# Fitting an antibody Fv to an acidic site on a DUF2187 protein

The target, a DUF2187 domain-containing protein from Lapidilactobacillus, presents a mixed surface: acidic side chains on a loop and a helix lie beside hydrophobic residues and exposed strand backbone. A binder has to accommodate both, and any charged group it buries must make up for the water it sheds.

Target sequence: MEITAIKIGDQFKCQVKEDMDYHFTGEVEKIYEHAVLLHIIEHDARDNENVYELNNRIVVNCKQLSAIA

Starting Fv: VH: QVQLVQSGAEVKKPGSSVKVSCKASGGTASIHRVSWVRQAPGQGLEWMGWILAKDGSTNYAQKFQGRVIITADESSNTAYMELNSLKSEDTAVYYCAKFTRPIYEEDGFIQARVLGIWGQGTMVTVSS VL: DIVLTQTPLSLPVSLGDQASISCRSSQSLVDSNGYSRLHWYLQKPGQSPKLLIYKASYRASGVPDRFSGSGSGTDFTLKISRVEAEDLGVYFCSQNNEDLIVTFGAGTKLELK

A model of the two together, with the target as the first chain:
């Protein structure tokens, strides 16, 4: 997804294996040059410790964002 | 806070196997994702693999694929590393290390997951 | 497989010297957010390794500011502006990719002349 098509409040499905073990849904809180800060709004329960450590926030490159169908 | 405590030193003969334990204790103790790393006397660090305790999935370094088995018992907060077909060059200190996150900077978006908590090490000596 | 090459393998110094340690990666370590997945550890004699620098240039909690990391992509440097006795030991660079596969450099022993 191109960064110019992204707006604050947009929601995306993500899988970022470095930081989360399963897929999650995030809502755009801030937009950077090539990445977004997401608030994690839905996640697999097996990621609870990861979400706690991240304080419900994750930076994801715009190329790793998938539309919610 | 979280401490990793490993089992005691072992002396093994070539061709045998060793199984080292690593127990997480203190605080909200959790093994979560644990790596095993070894260090031969006077040598560098060599990553062997990790386990994700919640689903039992593993990832092994290619050098050890087929000889290493890493397991975890979530109920006891303990990970195990078993190394089979031991040779004299397997003589080393074996560490378990937990992936942790460094404290974020003021901006709050620098993400890293690194081997931040290490066990005390377990000496395994392989000799005839 | 990512290979990390450290130079020098032994670095004799006098206390108060500046020290510089190099780490070169066989592949780019840049993550999807533009940060390099390159970390530095110090192992003092008889101790487990301790995290010193993460993501090329960020100091871990409690690490003095005389330690600095720099570099991006494949070439990285750790500098100590004024070596103190407590800084002696073996320095390892390390990387972990997006699947958390870890590799280490061979280590650089910082020791007194």

All structures and binding effects described here come from computation, not experiment. Numbering is sequential along each chain, and antibody residues are labelled heavy or light. Each variant is compared with the template, the best design up to that point.

## Heavy R113D / light S32K

This pair is predicted to destabilize the complex. In the template, heavy R113 in CDR-H3 forms a salt bridge with target D21 and hydrogen bonds to target N50 and the D19 backbone. Light S32 in CDR-L1 hydrogen bonds to target N61 and Q64.

The variant cannot be placed reliably, so its contacts are unknown. An aspartate facing carboxylates is a plausible source of repulsion, but the bulkier lysine could also contribute. The template stays.

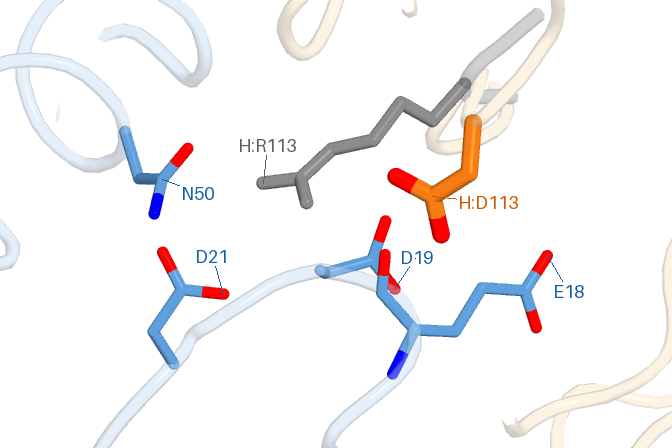
Heavy R113D laid onto the template's pose near target E18, D19, D21 and N50, with the old side chain gray, the new one orange and target residues blue. Only one of the repeated predictions is pictured each time, with dashes for its possible hydrogen bonds; the text follows the consensus of the predictions, so the two can differ.

## Heavy K54Y/F109L

Predicted affinity is higher with these substitutions. Heavy Y54 in CDR-H2 rests against target R46, as the lysine did, but no longer brings a positive charge to an arginine. In CDR-H3, heavy L109 keeps the phenylalanine's contact with target V59 and also reaches target Y32. Light N33 loses a hydrogen bond to the target N61 backbone.

Relief of repulsion and a better hydrophobic fit are both reasonable explanations, and neither is tested alone. Both substitutions enter the template.

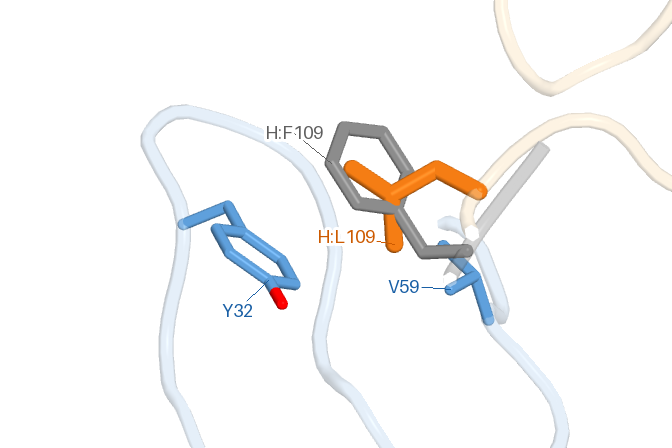
Heavy F109L with target Y32 and V59.

## Heavy R101T

The result is a large predicted gain. Heavy R101 in CDR-H3 had formed salt bridges with target D19 and E53 and a hydrogen bond to N50. Threonine gives these up, stays against target E53 and L54, and hydrogen bonds to E53 through its own backbone.

Nearby, heavy I103 now meets target L54, while heavy L109 leaves target Y32 and gains L37 and R57. The smaller residue probably lets the loop settle onto the hydrophobic patch, which suggests that a salt bridge can cost more in fit than it returns. Heavy T101 is carried forward.

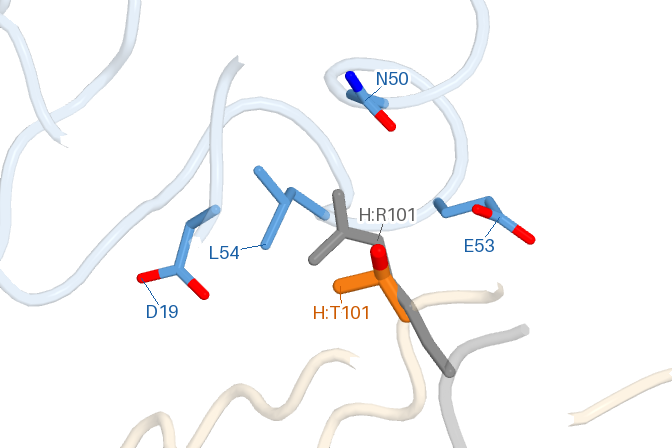
Heavy R101T with target D19, N50, E53 and L54.

## Heavy H32Y

Tyrosine at this CDR-H1 position lowers predicted affinity. It retains the histidine's hydrogen bonds to target D21 and N50 and adds contact with E49 and N50. Elsewhere, heavy D55 gains a salt bridge with target R46, but heavy L52 parts from target D21 and heavy Q111 from target I58.

The larger ring may displace its neighbors, although these mixed changes give no clear explanation. Histidine is kept.

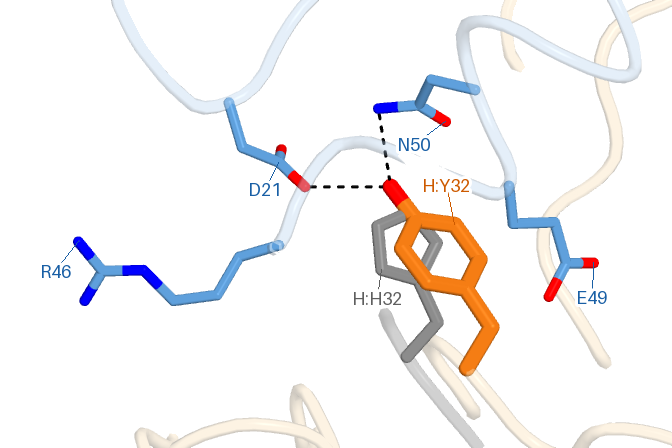
Heavy H32Y with target D21, R46, E49 and N50.

## Light N97L

Predicted affinity is essentially unchanged. Light N97 in CDR-L3 has no persistent contact with the target, and leucine only grazes target E18. Some heavy-chain contacts rearrange, with no net benefit. This position seems too peripheral for added hydrophobicity to help, and the substitution is dropped.

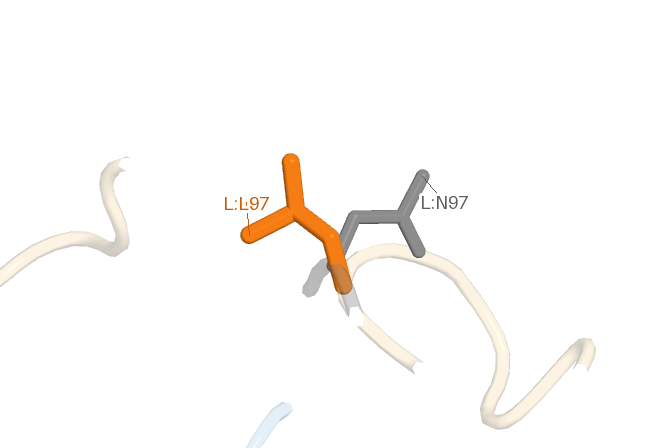
Light N97L, with no target residue close enough to be drawn.

## Heavy K98S

This substitution is predicted to destabilize the complex severely. Heavy K98, at the base of CDR-H3, forms a salt bridge with target E49 on the helix. Serine is neutral and much shorter, and the variant has no dependable modelled pose. The lysine's charge and reach probably help anchor the Fv, so it remains.

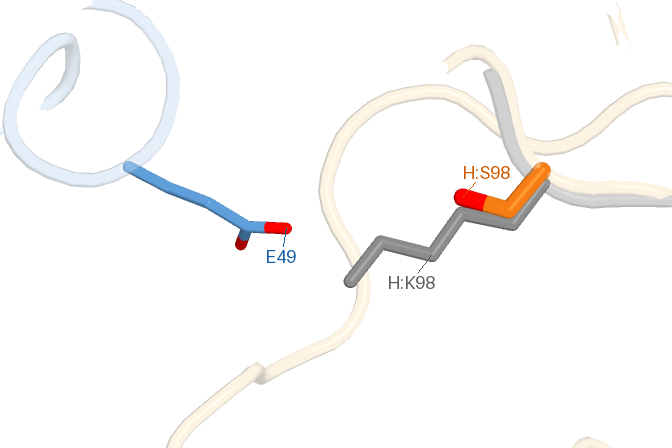
Heavy K98S laid onto the template's pose beside target E49.

## Heavy E105Y/Q111Y

A large predicted loss follows from these CDR-H3 substitutions. Heavy position 105 only brushes target N55, whether glutamate or tyrosine. Heavy Q111 is more central, lying among target D19, L54, I58 and V59 and hydrogen bonding to D19 and the V59 backbone.

Tyrosine keeps those neighbors but loses the hydrogen bonds, and heavy L109 loses contact with target I58. The missing amide is the likelier cause, though the pairing prevents a firm assignment. Neither substitution is retained.

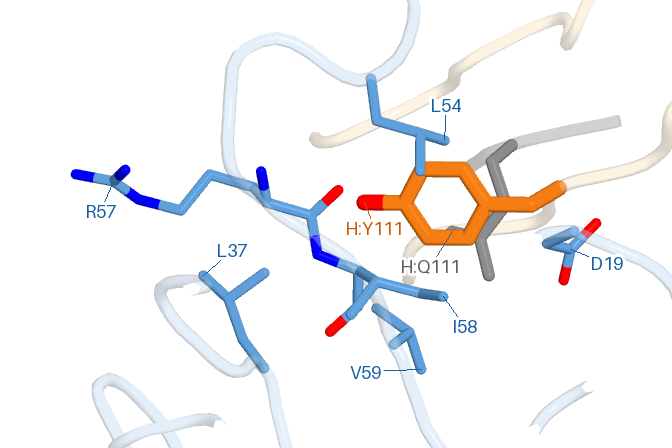
Heavy Q111Y with target D19, L37, L54, R57, I58 and V59.

## Heavy T100M / light R37E

Predicted affinity falls sharply. In the template, heavy T100 in CDR-H3 makes only glancing contact with target E53, while light R37 in CDR-L1 forms a salt bridge with target E18.

No trustworthy pose emerges for the variant. Glutamate would turn attraction to E18 into repulsion, and methionine might also crowd CDR-H3. The template is unchanged.

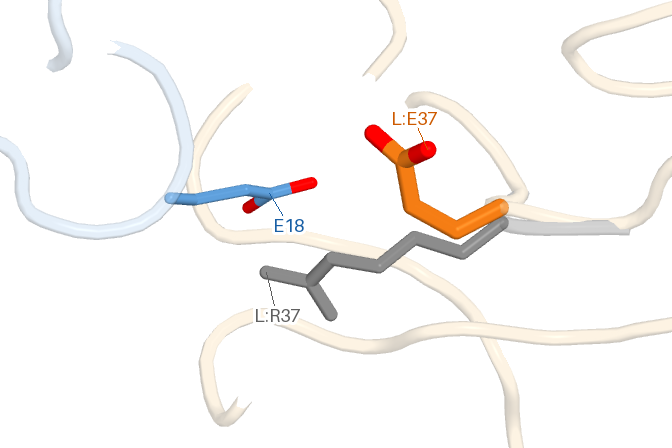
Light R37E laid onto the template's pose beside target E18.

## Heavy S30F / light R37Q

The complex is predicted to be less stable with this pair. Heavy S30 in CDR-H1 hydrogen bonds to target E49, which phenylalanine merely skims. Light Q37 cannot reproduce the arginine's salt bridge and makes little contact with target E18.

Each substitution removes a partner from a target carboxylate, so either could account for the loss. A new salt bridge from heavy K98 to target E53 evidently does not compensate, and the pair is set aside.

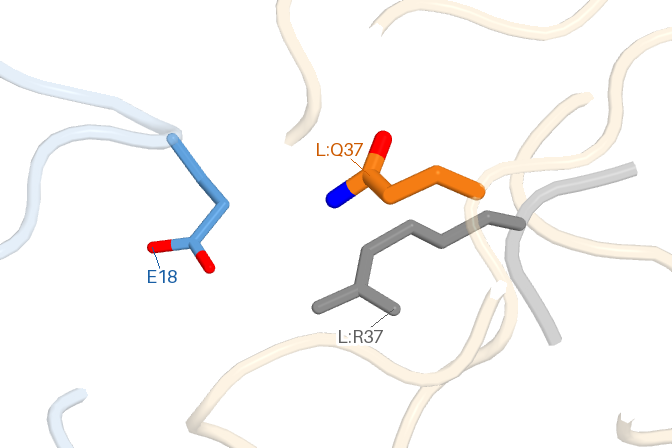
Light R37Q with target E18.

## Heavy R113N

Predicted affinity is much lower with asparagine here. In the current template, heavy R113 lies against target D19, forms a salt bridge with D21 and hydrogen bonds to the E18 backbone. The variant's position on the target is uncertain.

Unlike the earlier aspartate, this substitution comes alone and adds no negative charge. Avoiding repulsion therefore seems insufficient: the acidic loop appears to need a long, positive side chain. Arginine stays.

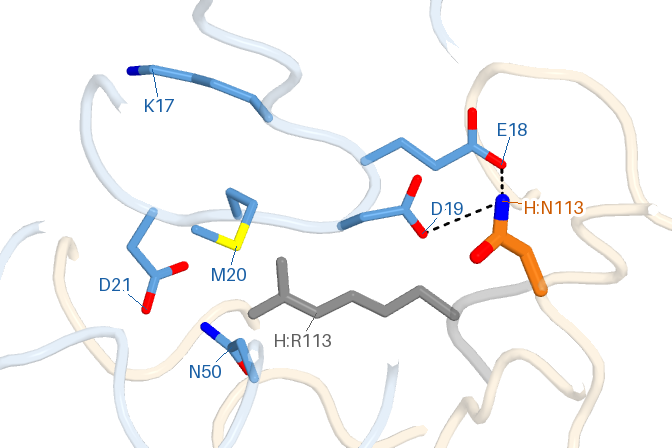
Heavy R113N with target K17, E18, D19, M20, D21 and N50.

## Heavy T101S / light E98Y

These substitutions are predicted to leave stability about the same. Heavy S101 preserves the threonine's backbone hydrogen bond to target E53 and its contacts with E53 and L54, consistent with small size being what matters there.

In CDR-L3, light Y98 lies against target E18, which the glutamate hardly reached, but light R37 loses its salt bridge to E18. The effects may cancel, and that bridge does not appear indispensable. The template is retained.

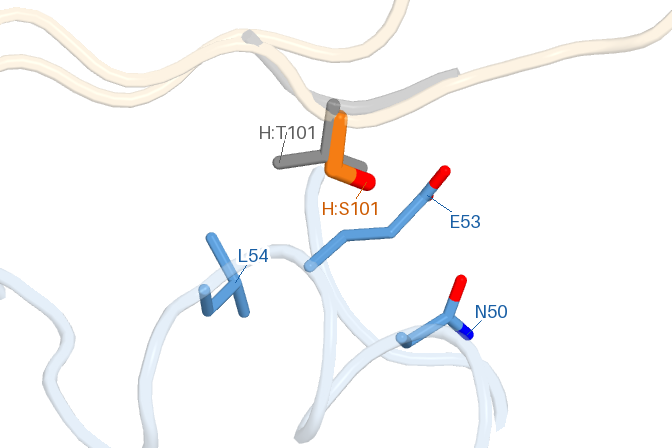
Heavy T101S with target N50, E53 and L54.

## Heavy G108A/L109Y

This pair is predicted to stabilize the complex. Heavy Y109 keeps the leucine's contacts with target L37, R57, I58 and V59 and adds hydrogen bonds to the backbone of L54 and R57. Heavy G108 had grazed target Y32, and alanine has no lasting contact. Heavy Q111 loses touch with target I58.

Tyrosine plausibly suits this patch by combining a broad nonpolar face with a hydroxyl, though alanine may also help by stiffening the loop. Both join the template.

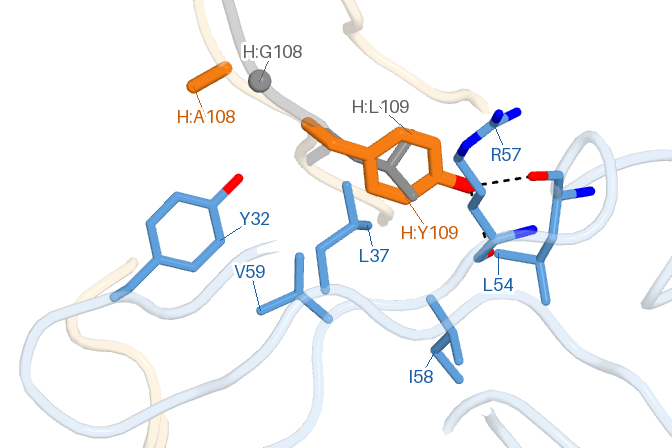
Heavy L109Y and G108A with target Y32, L37, L54, R57, I58 and V59.

## Heavy I103A/Q111Y

The variant shows a large predicted loss. Shortening heavy I103 removes its contact with target L54. Heavy Y111 keeps a hydrogen bond to the target V59 backbone this time, but again loses the one to D19. Heavy Y109 also loses its bond to the target R57 backbone.

Both variants carrying heavy Q111Y lack the D19 hydrogen bond, which supports a role for glutamine, although neither isolates it. Both original residues are kept.

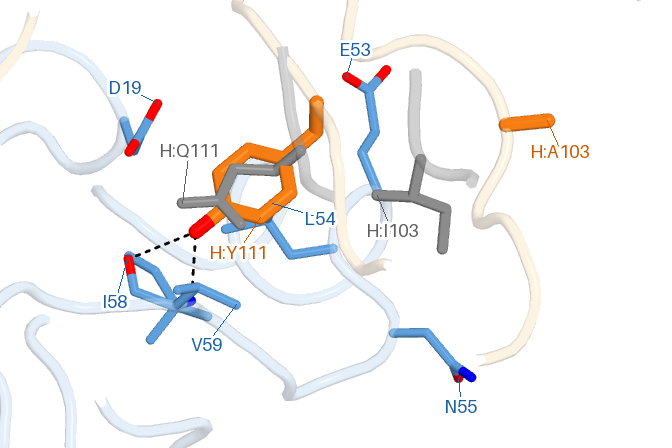
Heavy Q111Y and I103A with target D19, E53, L54, N55, I58 and V59.

## Heavy Y109R / light L100M

Together these are predicted to destabilize the complex strongly. Heavy R109 still hydrogen bonds to the target L54 and R57 backbone, but loses L37 and I58 and puts a positive charge beside R57. Light L100 in CDR-L3 had only a marginal contact with target E18, and methionine has no consistent one.

Hydrogen bonds without the hydrophobic fit seem inadequate at heavy 109, though the light substitution may contribute. The template stands.

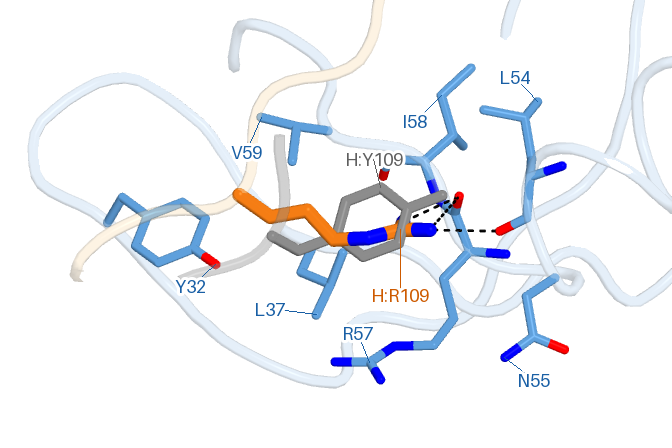
Heavy Y109R with target Y32, L37, L54, N55, R57, I58 and V59.

## Heavy T100L/Y109M

Predicted affinity drops steeply. Heavy L100, like the threonine, scarcely reaches target E53. Heavy M109 touches only target Y32, giving up the tyrosine's hydrophobic patch and backbone hydrogen bonds.

Since leucine at heavy 109 did occupy that patch, shape probably matters as well as hydrophobicity. Both variants that enlarge heavy T100 also fare poorly, so crowding there remains possible. Neither substitution is adopted.

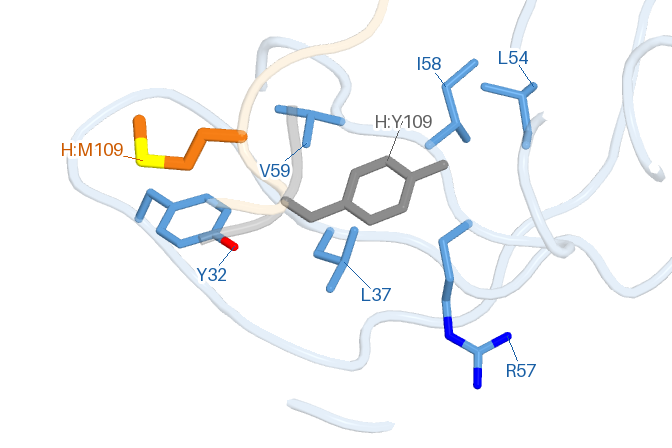
Heavy Y109M with target Y32, L37, L54, R57, I58 and V59.

## What this target wants from a binder

The best design carries heavy K54Y/R101T/G108A/F109Y and the original light chain. Its interface is modelled with confidence, and its predicted affinity is much higher than that of the starting Fv.

Final Fv: VH: QVQLVQSGAEVKKPGSSVKVSCKASGGTASIHRVSWVRQAPGQGLEWMGWILAYDGSTNYAQKFQGRVIITADESSNTAYMELNSLKSEDTAVYYCAKFTTPIYEEDAYIQARVLGIWGQGTMVTVSS VL: DIVLTQTPLSLPVSLGDQASISCRSSQSLVDSNGYSRLHWYLQKPGQSPKLLIYKASYRASGVPDRFSGSGSGTDFTLKISRVEAEDLGVYFCSQNNEDLIVTFGAGTKLELK

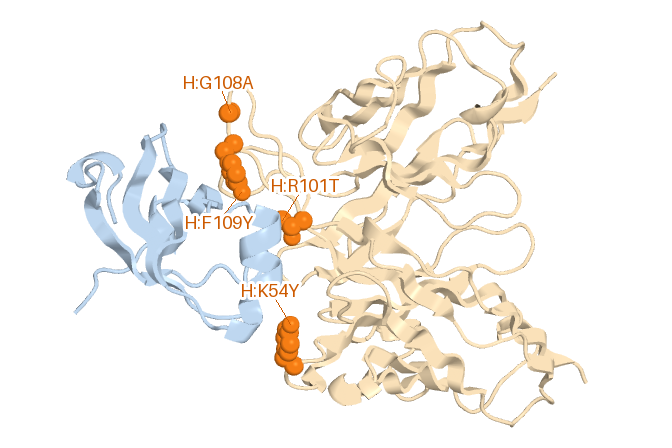
The final complex, with the target pale blue, the binder pale orange and side chains that differ from the start as orange spheres.

At the acidic residues, the predictions favor well-placed positive side chains. The clearest cases are heavy K98 at target E49 and heavy R113 at target D21, with weaker evidence for light R37 at target E18. Heavy 101 is better small, as threonine or serine, even though arginine can form salt bridges there.

On the patch around target L37, L54, I58 and V59, they favor tyrosine at heavy 109, supported by isoleucine at heavy 103 and glutamine at heavy 111, which also reaches target D19. Histidine is preferred to tyrosine at heavy 32, and tyrosine at heavy 54 is compatible with target R46.

The changes to avoid, by these predictions, are neutralizing or reversing the anchoring charges and, on the evidence of paired substitutions, placing tyrosine at heavy 111 or arginine or methionine at heavy 109.